# A nanobody against a bacterial RidA family protein

The surface in question lies on a bacterial RidA family protein, where a helix runs beside a stretch of β-strands. A helix presents side chains to pack against, while a strand can also offer its backbone for hydrogen bonding.

Target sequence: MAGQTQQCLDWIDEFLAEAGTDKSKLVTATVYLADMARKSEMNDVWVAWADRDNPCARVCVGITFEPRDPPDELLVEMAVSAAVD

Starting nanobody (VHH): QVQLVESGGGLVQAGGSLRLSCAASGSIDDNIALGWYRQAPGKQRELVAVISRTGISIYADSVEGRSTISSDNAKNTVYLQLSSLKPEDTAVYYCNARRYDRDRRRPIRRYWGQGTQVTVSS

All structures and outcomes here are model predictions, and experiments might show something different. Residues are numbered sequentially along each chain, not by an antibody scheme. Each round mutates the template, meaning the best nanobody so far. The starting one has no reliably modelled position on the target.

## The CDR loops

If R104K is introduced into CDR3 in round 1, the predicted verdict is essentially no change. The mutation keeps the positive charge, and neither version docks convincingly, so there are no contacts to compare. The template stays.

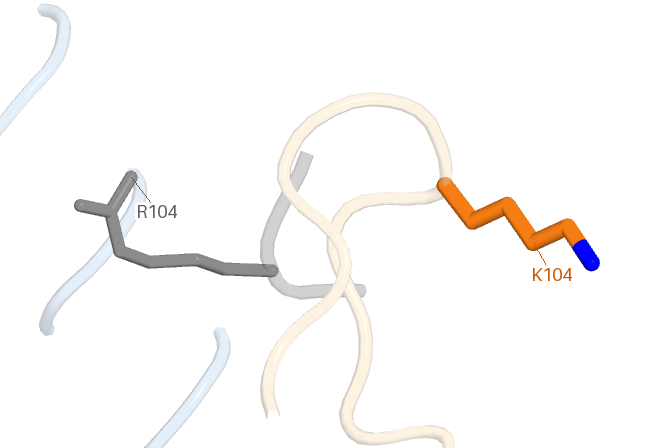
R104K, with the old binder laid onto the new pose and no target residue near enough to draw; close-ups show old side chains in gray, new ones in orange and target residues in blue. Throughout, dashed lines are the polar contacts of just the one model drawn; the text counts only contacts that most of the models share.

Round 2 tries I58T in CDR2, and predicted binding goes down. Threonine is smaller and more polar than isoleucine, so lost hydrophobic surface is a possible cause, though no dependable pose shows it. I58 is kept.

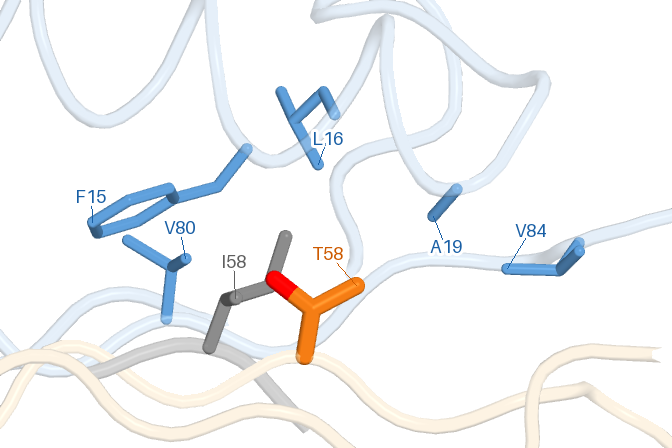
I58T with target residues F15, L16, A19, V80 and V84.

When Y100W is applied to CDR3 in round 3, binding should persist about unchanged. The larger ring leaves the placement as uncertain as before, and the mutation is dropped.

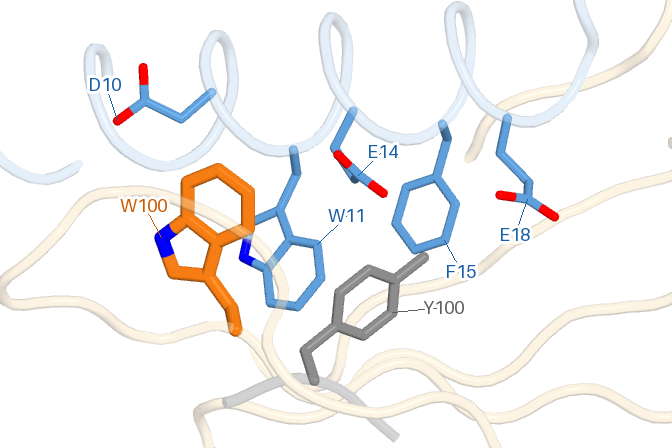
Y100W with target residues D10, W11, E14, F15 and E18.

In round 4, I32T+R98K increases the nanobody's predicted affinity. A credible pose now appears, with K98 in CDR3 resting against the target's helix at E18, while T32 in CDR1 makes no consistent contact. Lysine suits an acidic neighbour, but so would arginine, and neither mutation can be credited alone. The pair becomes the template.

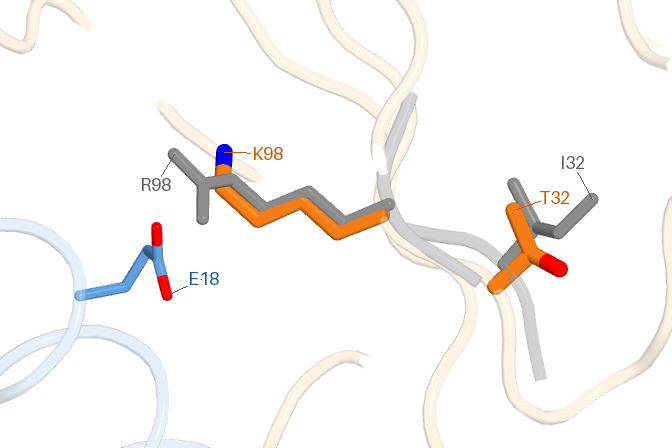
I32T+R98K with target residue E18.

## CDR2 and the patch around the target's W11

The G55R variant of round 5 is predicted to perform worse than the template. G55 in CDR2 only grazes the target's E77 and M78, and with arginine there the pose becomes unreliable. The site may need glycine's small size or backbone freedom, so G55 stays.

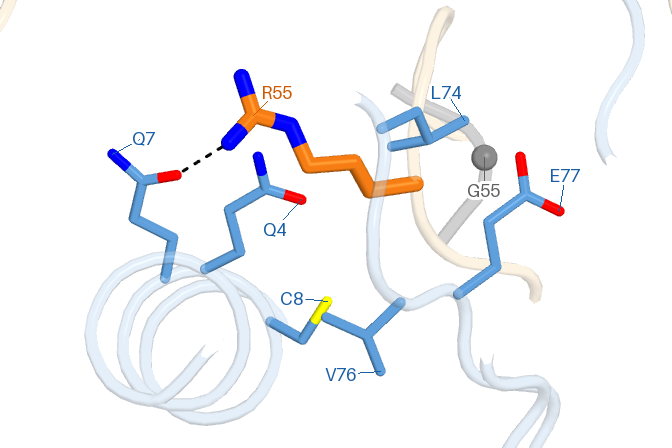
G55R with target residues Q4, Q7, C8, L74, V76 and E77.

If I56L is introduced in round 6, the computed verdict is little change. I56 in CDR2 sits against the target's C8, W11, I12 and F15, whereas leucine reaches W11, I12 and M78. The binder's G55 gains a backbone hydrogen bond to M78 and its S57 meets A79, but S52, I58 and Y59 lose contact with the target's F15, L16 and S81, respectively. Gains and losses seem to cancel, and I56 remains.

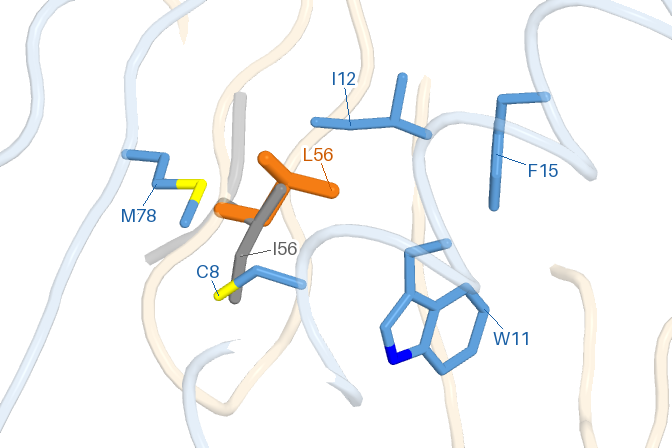
I56L with target residues C8, W11, I12, F15 and M78.

Round 7 brings R102D+R104G to CDR3, and predicted binding goes down. R102 has no stable partner, but R104 lies against the target's W11, and the variant no longer docks with confidence. Losing an arginine from the tryptophan ring could be responsible, as could the shift toward negative charge near an acidic helix. Neither mutation is kept.

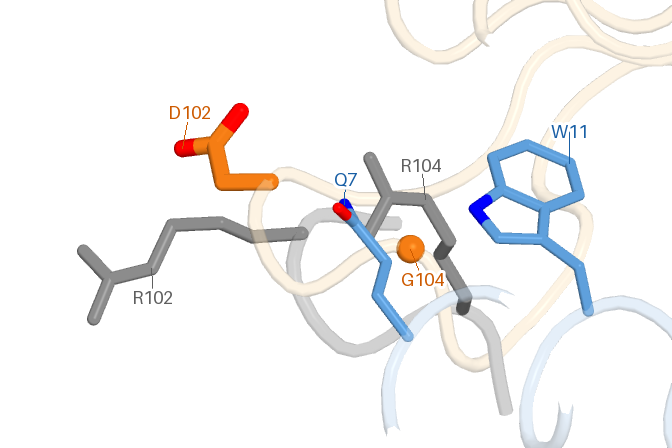
R102D+R104G with target residues Q7 and W11.

When S52N is applied in round 8, binding is expected to strengthen. This CDR2 serine touches the target's W11 and F15, while asparagine in this model touches only F15. The binder's R105 also takes over from R104 against W11. These shifts do not clearly explain the gain, but N52 joins the template.

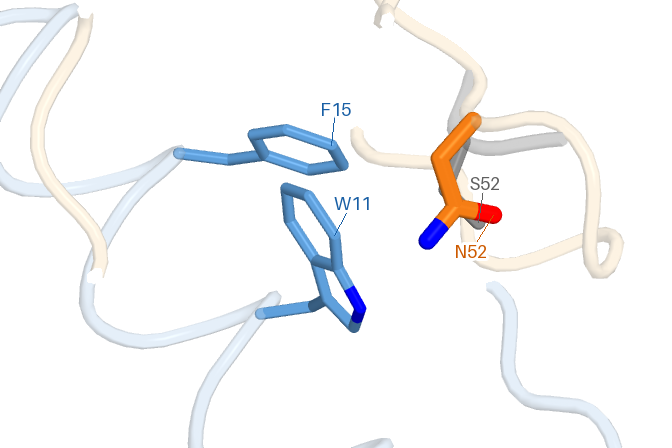
S52N with target residues W11 and F15.

In round 9, I58L raises predicted affinity. Leucine keeps isoleucine's contacts with F15 and L16 on the target's helix and V80 on its strand, and adds S81, although the binder's Y100 loses F15. Together with I58T, this suggests that the site wants a sizeable hydrophobic side chain, with leucine's branching fitting better. L58 is carried forward.

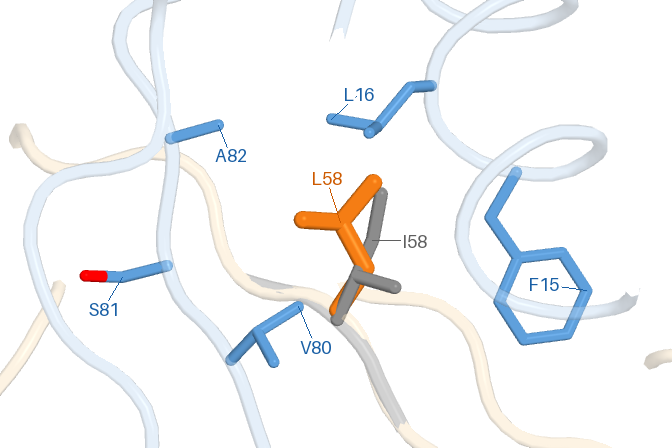
I58L with target residues F15, L16, V80, S81 and A82.

## Along the helix face

Against the target, the K98L variant of round 10 is predicted to perform on par with the template. Leucine leans on the target's E18 just as lysine does, which suggests that this contact relies more on the carbon chain than on charge. The template retains K98.

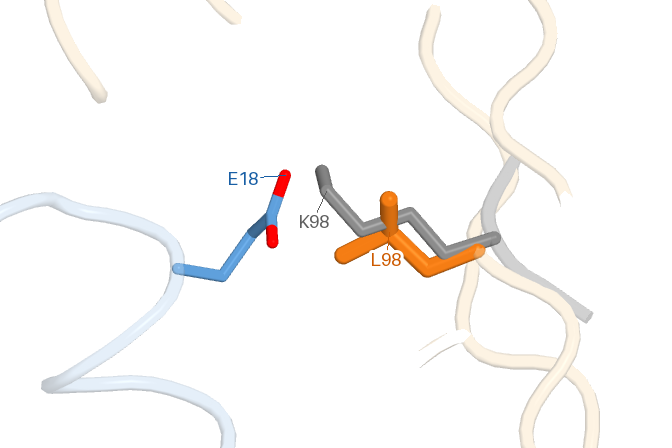
K98L with target residue E18.

If I56F+S57A is introduced in round 11, the predicted verdict is a large impairment. In the template, I56 nestles against the target's C8, W11 and I12, and S57 forms backbone hydrogen bonds with M78 and V80. The variant has no trustworthy pose. Alanine can make the same backbone bonds, so crowding by phenylalanine is the more natural suspect, although the two effects are not separated. Both mutations are discarded.

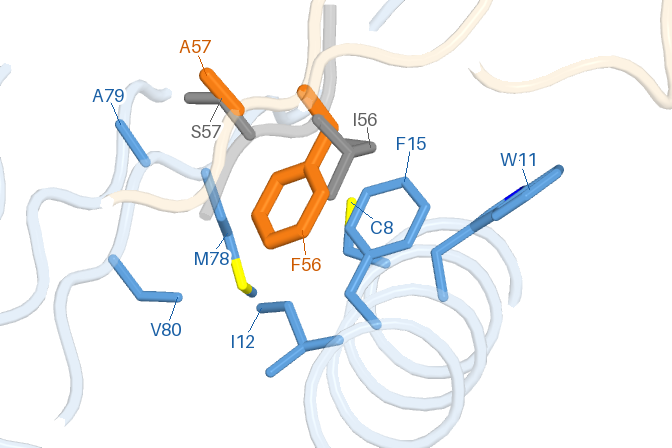
I56F+S57A, with the variant laid onto the earlier design's pose, and target residues C8, W11, I12, F15, M78, A79 and V80.

Round 12 makes P107S in CDR3, and predicted binding stays about level. Proline touches the target's E18 and serine has no lasting contact, so that interaction appears dispensable. The template is unchanged.

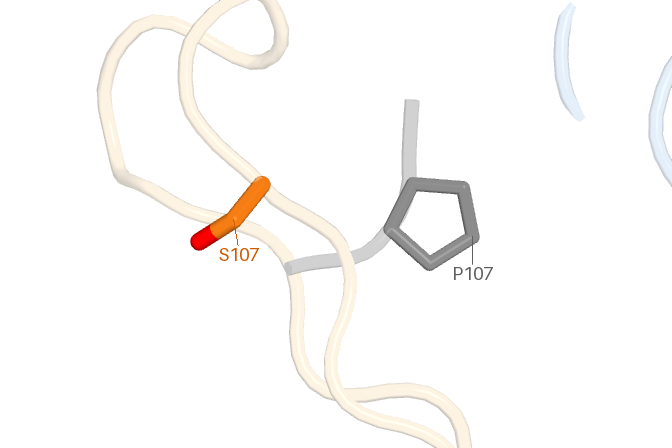
P107S, with the old binder laid onto the new pose and no target residue near enough to draw.

When A33F+I56F is applied in round 13, binding is expected to weaken sharply. F33 in CDR1 adds the target's W11 to alanine's contact with F15. F56 gives up C8, keeps W11 and I12, and reaches F15, M78 and E77, with a hydrogen bond to E77 involving backbone. The binder's D30 gains a salt bridge to R68, and its T54 meets L74 and hydrogen-bonds to E77.

However, the binder's L58 loses F15 and S81, and its P107 loses E18. The added bulk may push the nanobody out of a better fit, so new contacts need not mean progress. I56F is common to this round and round 11 but is not tested alone. The pair is dropped.

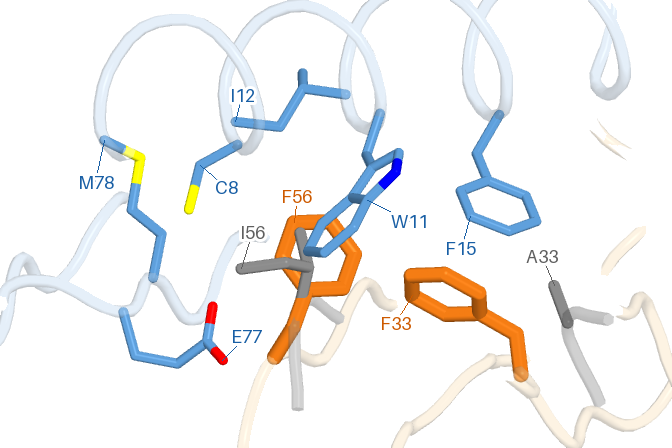
A33F+I56F with target residues C8, W11, I12, F15, E77 and M78.

## The strand edge

In round 14, Y59W+R106E lowers predicted affinity. Tryptophan at this CDR2 position keeps tyrosine's backbone hydrogen bonds to the target's V80 and A82, and extends its packing from S81 to A79 and V80. Framework residue E64 trades packing on S81 for a hydrogen bond to it. In CDR3, position 106 only brushes the target's E14 in either form. Glutamate there might be repelled, or the larger ring might fit poorly, but the contacts do not settle which. Neither mutation is adopted.

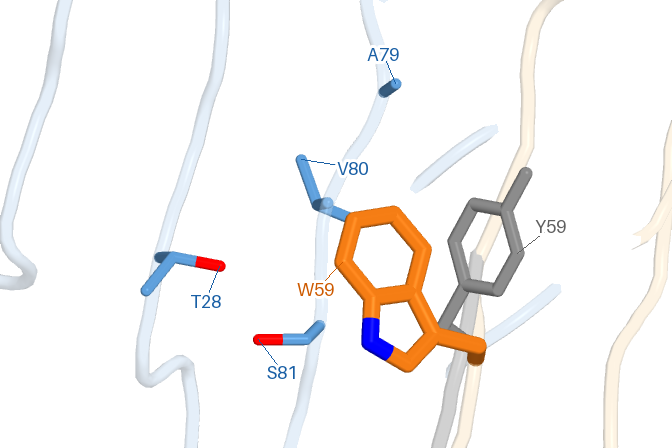
Y59W with target residues T28, A79, V80 and S81.

The G55S variant of round 15 is predicted to perform worse than the template. Serine turns glycine's glancing contacts into packing on the target's E77 and a backbone hydrogen bond with M78. The binder's I56 gains F15 and M78, while its L58 loses S81. Since arginine also fares worse here, glycine may permit a loop shape that side chains disturb. G55 stays.

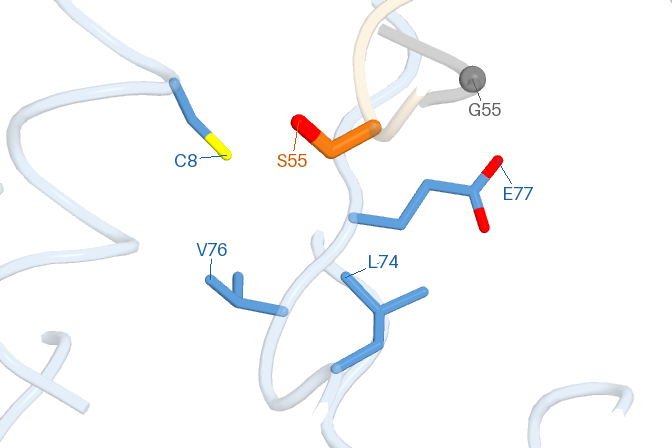
G55S with target residues C8, L74, V76 and E77.

If Y59W+Y100F is introduced in round 16, the computed verdict is a large impairment. W59 again keeps the backbone bonds and spreads over the target's A79, V80 and S81. In CDR3, Y100 touches the target's W11 and E14, but phenylalanine, lacking the hydroxyl, holds only W11. That loss may matter, though Y59W appears in both weakened pairs and the blame cannot be assigned. The template stands.

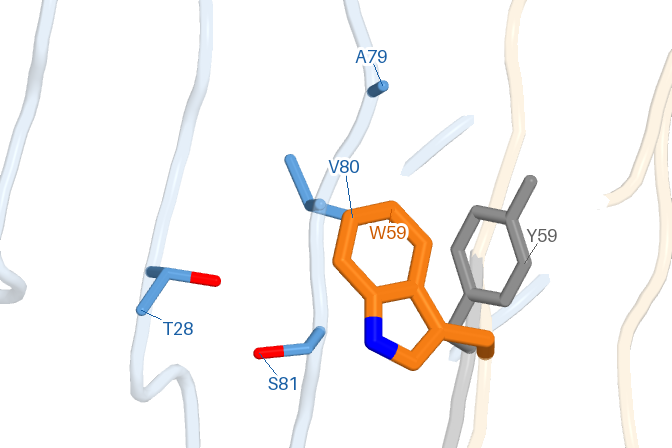
Y59W with target residues T28, A79, V80 and S81.

## The interface as a whole

The best design comes from round 9 and carries I32T+S52N+I58L+R98K. It has a confidently modelled interface and is predicted to bind far better than the starting nanobody.

Final sequence: QVQLVESGGGLVQAGGSLRLSCAASGSIDDNTALGWYRQAPGKQRELVAVINRTGISLYADSVEGRSTISSDNAKNTVYLQLSSLKPEDTAVYYCNAKRYDRDRRRPIRRYWGQGTQVTVSS

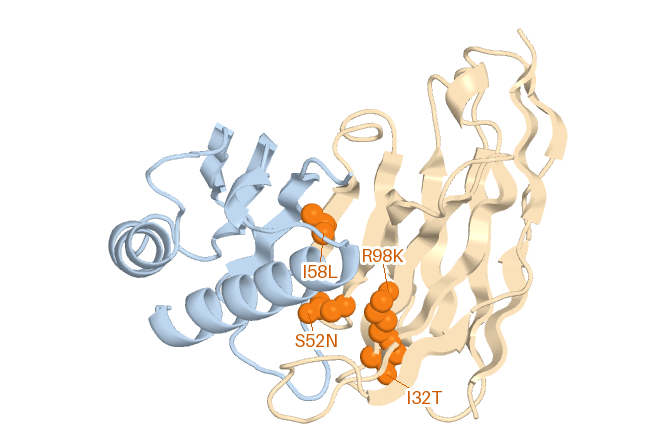
The final complex, with the target in pale blue, the binder in pale orange and the side chains that differ from the start as orange spheres.

The predictions favor a binder that pairs with the target's strand while covering the hydrophobic face of its helix. The binder's S57, Y59 and D61 supply backbone hydrogen bonds along the target's M78, V80 and A82. Between those bonds, leucine is preferred at binder position 58, bridging F15 and L16 to V80 and S81. Position 56 suits isoleucine or leucine near the target's W11 and I12. Glycine is favored at 55, and asparagine at 52, which lies against W11 in the final model.

Further along the helix, the binder's A33 and V50 cover F15, Y100 and R104 meet W11, and R110 forms a salt bridge with E18. The binder's other E18 contacts are more forgiving, since position 98 accepts lysine or leucine and 107 accepts proline or serine.

The predictions argue against replacing G55 or putting a small polar residue at 58. On the weaker evidence of paired mutations, they also discourage larger rings at 33, 56 and 59, removing the Y100 hydroxyl, and trading CDR3 arginines for acidic residues or glycine. On this surface, they favor moderately sized side chains that preserve the fit over bulkier ones that simply touch more of the target.